The target is an RNA 2',3'-cyclic phosphodiesterase from Colwelliaceae, and the binder is a 77-residue minibinder built mostly from helices.

Target sequence: MSRYFIALDISTQSKQAIAQWRSEHLNEKINNAKAIPWANFHITLVFIGQLSSDSYNELIAALSKALPHGQHSQHELLLSHIGLFSKPKVLYIGLSDTPDWLSSLQQHIHDISQRFLEGPQHTKYLPHLSIYRKATSQPEFHTKLSMPLTIKSFSLYQSISSHSGVKYFPKKTWLMS

Starting binder: QLSLEELRRRIAERLRRRLEEFAEEEEEDAQYILEYFYAEVDDPDDDDGDASLGRLVREYDVDVDAVVREFFARRAQ

The predicted pose of the binder on its target:
């Protein structure tokens, strides 16, 4: 099965730093949960789902047309706390406040993508970075986190599931404006 | 002995209940529901029994996208 989503790109260095923090503070406190491979760390902007070849090309063209050319900006966000989506059994790192640049970017991409989505046109956006799956509880002691991330780009990713697990493949990348 | 159509209907009903469980708990953020519901359906690893729904979907070729569309259409009302 193959599904698509649009997400912020996180540098290898930042992914490794998050994984190190997780290993130092959480691993012995998370029973039966499964660590998400650090290479798969991401912050989703818009989940798309399946795309036909035509819809795939149309989506990429629409995104590329609507986004500015020639600007290469950096933006910051702050990873600040742990949360649990208890029904999906996902332990995640959240943000203290969603920066205006991120909310605006997410809304813009959502508006461009909306005719390709399987859900409602408007949803609340809760940016987060998943670190465990199959997690049934939060750690007993809340661990404080204050980790800035520098964001330079976002990409359309293809999620491919196989017997060996899930892998994410960047298909098209846009630089931050 | 159930027909293929009836088996698909029963699996679709289990998918609806699973979506309702996601929505019951927390946020009404459709992106959150969609991302993790599809991750569960697509999970190749059946360690927990929850992933057995993904195997049934694949085995009986259930239209998961139709179930999701109907779920959100009803919530918009």
């Amino acid at each position: 099965m193959s599904r698509y989503f649009i997400a912020l790109d996180i540098s290898t260095q930042s992914k490794q730093a998050i994984a190190q923090w997780r290993s130092e503070h959480l691993n012995e406190k998370i029973n039966n949960a499964k660590a998400i491979p650090w290479a798969n760390f991401h912050i989703t902007l818009v989940f798309i789902g399946q795309l036909s070849s035509d819809s795939y090309n149309e989506l990429i063209a629409a995104l590329s047309k609507a986004l500015p050319h020639g600007q290469h900006s950096q933006h910051e966000l702050l990873l600040s706390h742990i949360g649990l989506f208890s029904k999906p059994k996902v332990l995640y790192i959240g943000l203290s406040d969603t920066p205006d640049w991120l909310s605006s970017l997410q809304q813009h991409i959502h508006d461009i993508s909306q005719r390709f989505l399987e859900g409602p046109q408007h949803t609340k956006y809760l940016p987060h970075l998943s670190i465990y799956r199959k997690a049934t509880s939060q750690p007993e002691f809340h661990t404080k986190l204050s980790m800035p991330l520098t964001i330079k780009s976002f990409s359309l990713y293809q999620s491919i599931s196989s017997h060996s697990g899930v892998k994410y493949f960047p298909k098209k990348t846009w630089l931050m404006s | 002995q159930l027909s293929l159509e009836e088996l698909r209907r029963r699996i679709a009903e289990r998918l609806r209940r699973r979506l309702e469980e996601f929505a019951e708990e927390e946020e009404e953020d459709a992106q959150y529901i969609l991302e993790y519901f599809y991750a569960e359906v697509d999970d190749p690893d059946d360690d927990d029994g929850d992933a057995s729904l993904g195997r049934l979907v694949r085995e009986y070729d259930v239209d998961v996208d139709a179930v999701v569309r109907e779920f959100f259409a009803r919530r918009a009302q």

In the starting model, the binder's first helix lies near target residues K87 and P88, with F22 resting on both. Its second helix runs through the middle of the site: A30 sits against P120, Y32 and Y36 face F85 and P88, and E35 reaches H42 and T44. An acidic loop follows, where D43 and D45 pair with the target's R133 and K134. Further along, D65 pairs with R3, and F72 covers G119 and P120. The structures are computed, not measured, and so is every verdict on binding, which rests on how a structure prediction model scored the interface.

### Trial 1: Y32->H and E35->Q

Both changes fall on the binder's second helix. Y32 packs against F85 and P88 of the target, while E35 hydrogen-bonds to H42 and T44 and lies against T44 and F47. Is the Y32->H, E35->Q variant a stronger binder than the starting design?

Prediction: Yes, stronger. H32 keeps only F85, and Q35 keeps its packing but loses both hydrogen bonds. The contacts at these positions don't explain the gain, and the two changes can't be separated. Both carry forward in the current lead.

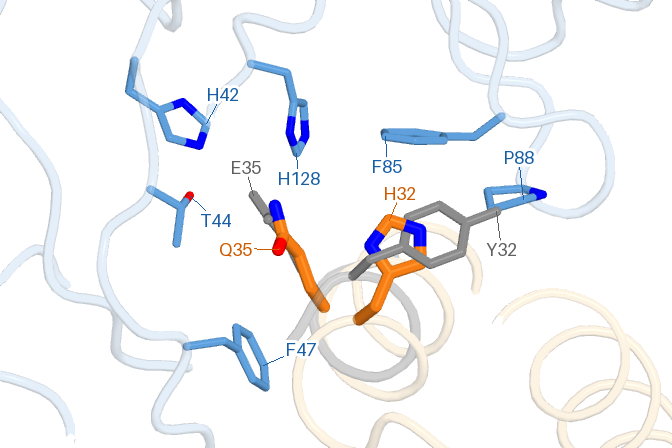
Y32->H and E35->Q, with the old side chains in gray, the new ones in orange and target residues including F85, P88, H42, T44 and F47 in blue. Dashes in these pictures mark polar contacts in a single prediction; only those that persist from model to model count as bonds in the text.

### Trial 2: A30->R and D47->A

A30, on the second helix, packs on the target's G119 and P120. D47, in the acidic loop, forms a salt bridge with K134. After A30->R and D47->A, does the binder bind the target more or less avidly than the current lead?

Prediction: Less avidly, it seems. R30 makes only slight contact with P120, and A47 touches K134 without the salt bridge. Losing a negative charge beside a lysine probably hurts, though the arginine may share the blame. The current lead stays.

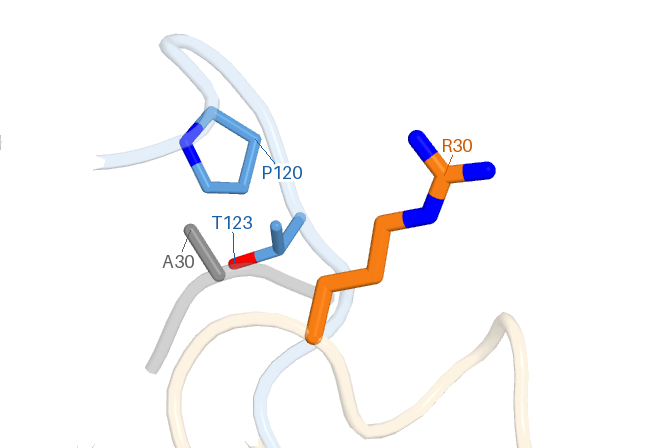
A30->R beside target residues P120 and T123, with the old binder laid onto the new pose.

### Trial 3: F22->E and D45->Y

F22, on the first helix, packs on K87 and P88. D45, in the loop, has a salt bridge with R133, and its backbone hydrogen-bonds to K134. Is F22->E with D45->Y an upgrade over the current lead for binding?

Prediction: No, it's a downgrade. E22 keeps P88 but loses K87, and Y45 trades its charge pairing for a side-chain hydrogen bond to the backbone of S164. A likely reason is that tyrosine can't replace the aspartate's charge near R133, but the pair leaves each share unknown. Neither change is kept.

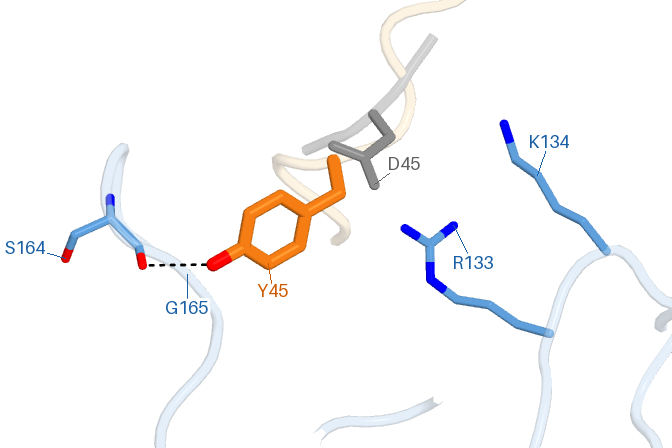
D45->Y near target residues R133, K134, S164 and G165.

### Trial 4: D43->M

D43, where the second helix gives way to the loop, forms salt bridges with both R133 and K134. Is D43->M expected to increase the affinity of the binder for the target?

Prediction: No; no real change is expected from the current lead. M43 still packs on R133, and the neighboring D46 now forms salt bridges with both R133 and K134, while D47 loses its own with K134. Perhaps D46 makes up for the missing charge. The current lead keeps D43.

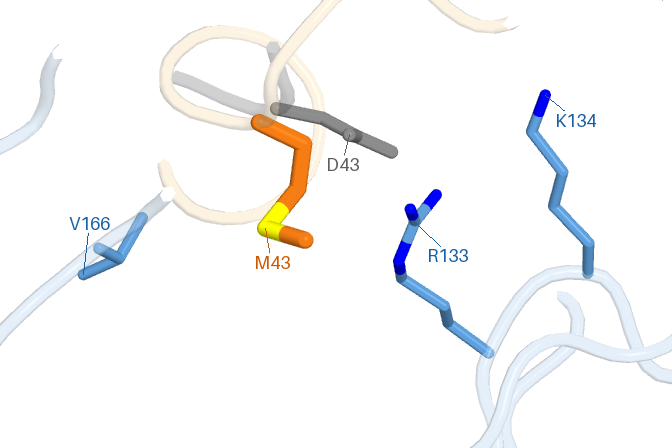
D43->M near target residues R133, K134 and V166.

### Trial 5: D29->E and D47->K

D29, in the loop before the second helix, only grazes K124. D47 holds its salt bridge with K134. Is the D29->E, D47->K variant a stronger binder than the current lead?

Prediction: No, it's a much weaker binder. The model no longer places the binder with confidence, so there are no new contacts to read. D29->E keeps its negative charge, whereas D47->K sets a positive charge where K134 had a partner; that repulsion is a plausible cause, not an isolated one. The current lead stands.

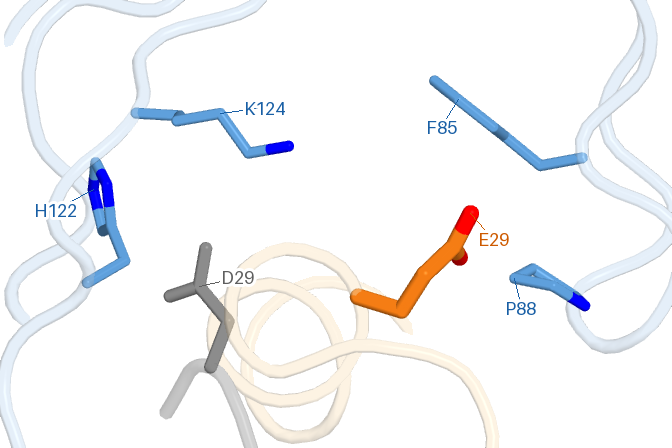
D29->E near target residues F85, P88, H122 and K124, with the variant laid onto the earlier design's pose.

### Trial 6: D45->N and R69->N

D45 again offers its salt bridge to R133 and its backbone hydrogen bond to K134. R69, on the fourth helix, has a light contact with E118. After D45->N and R69->N, does the binder bind more or less avidly than the current lead?

Prediction: Less avidly, it seems. N45 hydrogen-bonds to the backbone of H163 instead, and N69 has no lasting contact. D46 picks up salt bridges with R133 and K134, yet Y36 loses its hydrogen bond to S130. Asparagine's lack of charge may matter at position 45, but R69->N could contribute. Both changes are dropped.

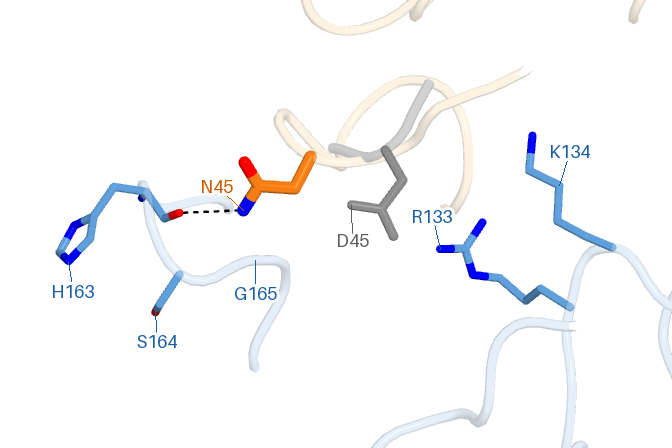
D45->N near target residues R133, K134, H163, S164 and G165.

### Trial 7: A30->Q

Here A30 changes alone. In the current lead it packs on G119 and P120. Is A30->Q an upgrade for binding?

Prediction: No, it's a downgrade. Q30 settles on nothing in the target, and the neighboring Q31 loses its contacts with F47. The small alanine probably suits this close contact better than a longer, polar side chain. A30 remains in the current lead.

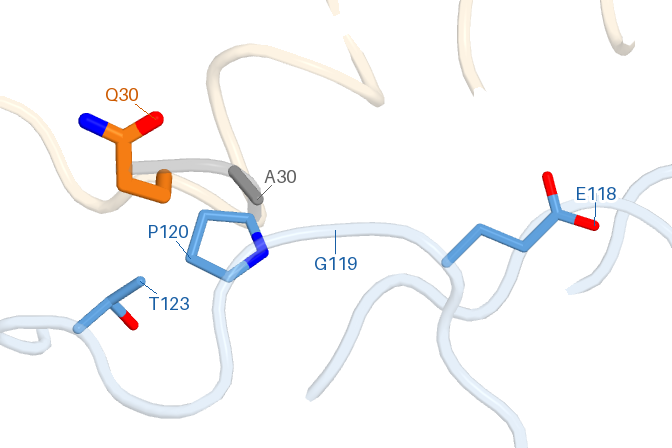
A30->Q near target residues E118, G119, P120 and T123.

### Trial 8: F22->L

F22 still packs on K87 and P88, and this time it changes alone, to another greasy residue. Is F22->L expected to increase the affinity of the binder for the target?

Prediction: Yes, an increase is expected over the current lead. L22 touches the same two residues, while E24 gains a salt bridge with K87, which may be part of the reason. F22->L joins the current lead.

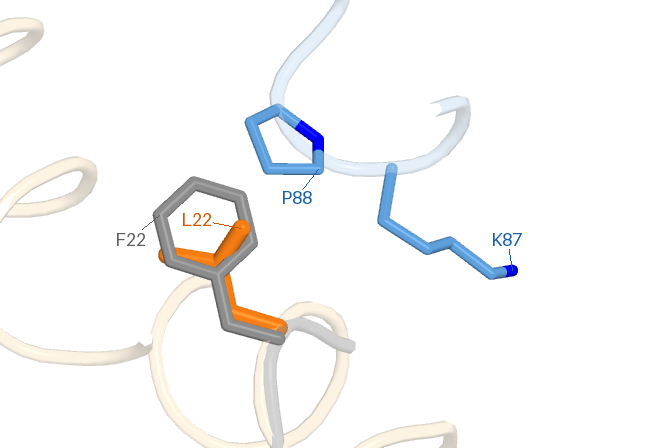
F22->L against target residues K87 and P88.

### Trial 9: L34->I and Q35->E

L34 packs on F47 and E118, and Q35 on F47. The second change restores the glutamate of the starting design. Is the L34->I, Q35->E variant a stronger binder than the current lead?

Prediction: No, it's a weaker binder. I34 keeps both of its contacts, and E35 even adds a hydrogen bond to T44. A30 loses G119, but nothing in the contacts clearly explains the result. L34 and Q35 stay.

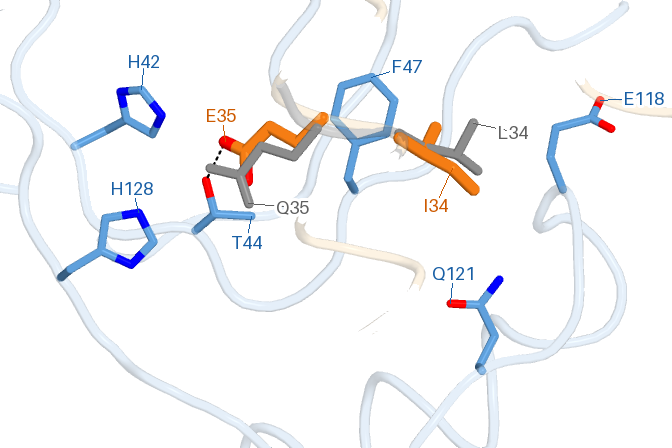
L34->I and Q35->E near target residues including T44, F47, E118 and Q121.

### Trial 10: L22->F and Y36->V

L22->F undoes the change from Trial 8. Y36, on the second helix, packs on F85, P88, V90 and H128 and hydrogen-bonds to H128 and S130. After both changes, does the binder bind more or less avidly than the current lead?

Prediction: Less avidly, it seems. F22 makes the same contacts as L22, but V36 keeps only P88. Valine has neither the ring nor the hydroxyl of tyrosine, a probable source of loss, although L22->F may add to it. The current lead is unchanged.

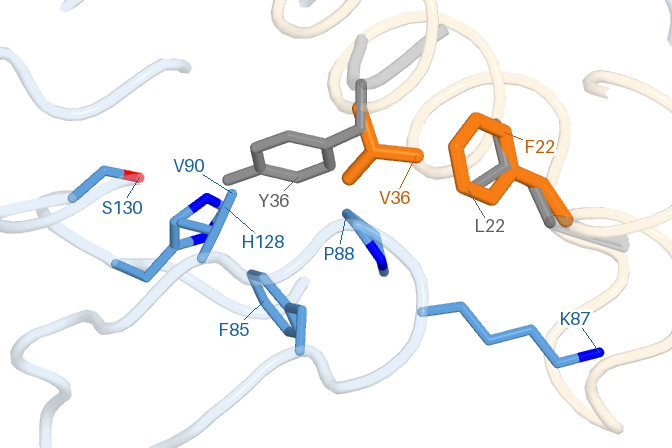
L22->F and Y36->V near target residues F85, K87, P88, V90, H128 and S130.

### Trial 11: E27->Q and E28->L

Both residues sit in the loop between the first two helices. E27 has no lasting contact, and E28 only brushes P120 and H122. Is E27->Q with E28->L an upgrade over the current lead?

Prediction: Yes, it's an upgrade. Q27 now packs on F85 and L126, and L28 on F85; E25 also reaches F85 and P88. Swapping two charges for a neutral and a greasy side chain plausibly suits the aromatic F85, though the shares are unknown. Both changes carry forward.

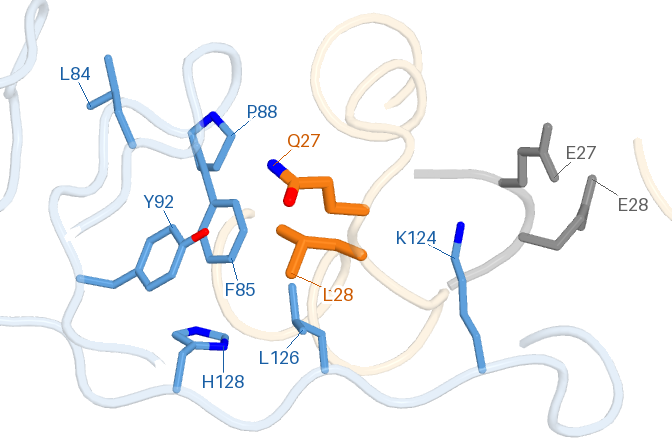
E27->Q and E28->L near target residues including F85, P88, K124 and L126, with the old binder laid onto the new pose.

### Trial 12: Q35->E and Y36->L

In the current lead, Q35 hydrogen-bonds to T44 and packs on T44 and F47. Y36 packs on P88 and V90 and hydrogen-bonds to H128 and S130. Are these changes together expected to increase the affinity of the binder for the target?

Prediction: No; a decrease is expected. E35 adds a hydrogen bond to H42, but L36 keeps only P88. Leucine can't make tyrosine's hydrogen bonds, which likely costs something here. Q35 and Y36 stay.

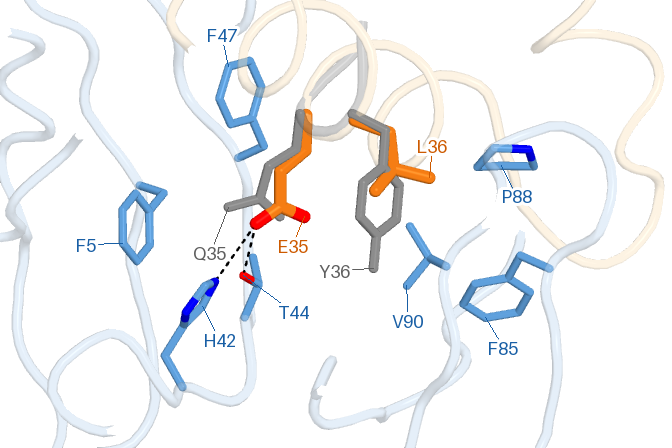
Q35->E and Y36->L near target residues including H42, T44, F47, P88 and V90.

### Trial 13: L22->E and E26->M

L22 packs on P88, and E26 uses its backbone to hydrogen-bond to K124. Is the L22->E, E26->M variant a stronger binder than the current lead?

Prediction: No, it's a much weaker binder. M26 gains packing on F85 and P88, but E22 hardly meets the target, and E24 loses its salt bridge with K87. A charged side chain probably serves poorly against P88, with the effect of E26->M unresolved. Both changes are set aside.

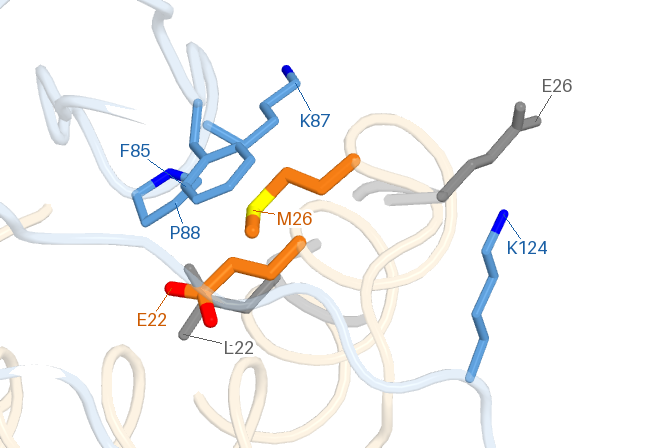
L22->E and E26->M near target residues F85, K87, P88 and K124.

### Trial 14: E25->Q and Q35->E

E25 packs on F85, K87 and P88, and its side chain hydrogen-bonds to the backbone of S86 and K87. Q35 has its contacts with T44 and F47. After these changes, does the binder bind more or less avidly than the current lead?

Prediction: Apparently neither; binding looks about the same. Q25 keeps every contact of E25, and E35 adds a hydrogen bond to H42. Glutamine is close to glutamate in size, which may be why little shifts. The current lead keeps E25 and Q35.

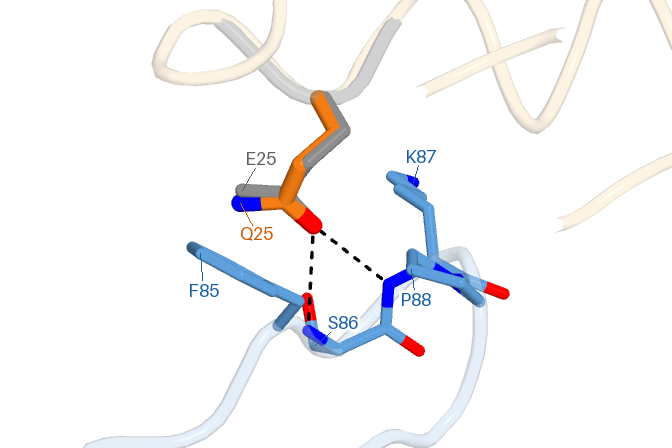
E25->Q near target residues F85, S86, K87 and P88.

### Trial 15: L22->D and L28->K

L22 packs on P88, and L28 on F85. Is L22->D with L28->K an upgrade over the current lead?

Prediction: No, it's a major downgrade. D22 only skims K87, K28 finds no lasting contact, and E24's salt bridge with K87 disappears. Replacing two greasy contacts with charges is a reasonable explanation, though not one that divides the loss between them. The current lead holds.

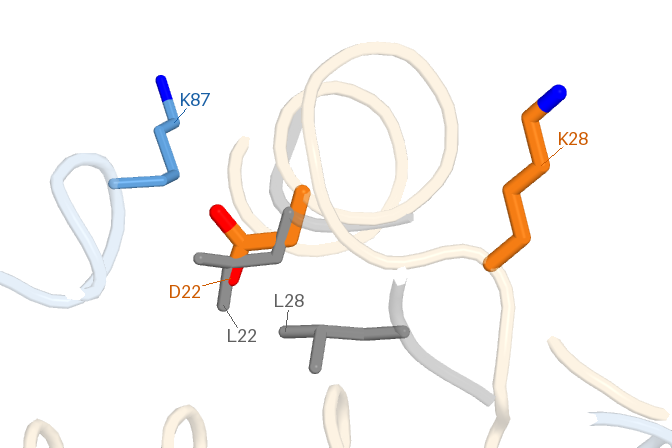
L22->D and L28->K near target residue K87, with the old binder laid onto the new pose.

### The best design and what the target wants

The best design carries Y32->H, E35->Q, F22->L, E27->Q and E28->L. It is predicted to bind far better than the starting design, with a confidently modelled interface.

Final binder: QLSLEELRRRIAERLRRRLEELAEEEQLDAQHILQYFYAEVDDPDDDDGDASLGRLVREYDVDVDAVVREFFARRAQ

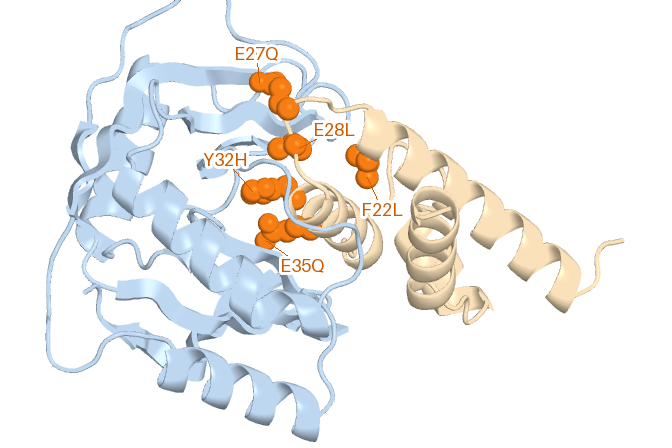
The whole final complex, with the target in pale blue, the binder in pale orange and the side chains that differ from the start as orange spheres.

Against K87 and P88, the predictions favor a greasy side chain at binder position 22, with leucine ahead of phenylalanine. Every variant with an acid there does worse, though always alongside another change. Near F85, the pair Q27 and L28 is favored over two glutamates.

On the second helix, position 30 favors a small alanine beside G119 and P120; glutamine alone is enough to weaken predicted binding. Position 36 appears to want tyrosine, which both packs and hydrogen-bonds, since valine and leucine each appear in weaker variants. Position 35 is less settled: glutamine sits in the best design, but glutamate appears in both weaker and equal variants.

Around R133 and K134, the predictions favor acidic side chains. Losing the charge at position 45 or 47 goes with weaker predicted binding, and a lysine at 47 appears in a variant that fares far worse, though all of these came in pairs. Position 43 is more forgiving, perhaps because D46 can step in. The things to avoid, then, are charges at position 22, bulk at position 30, and lost or reversed charge at position 47.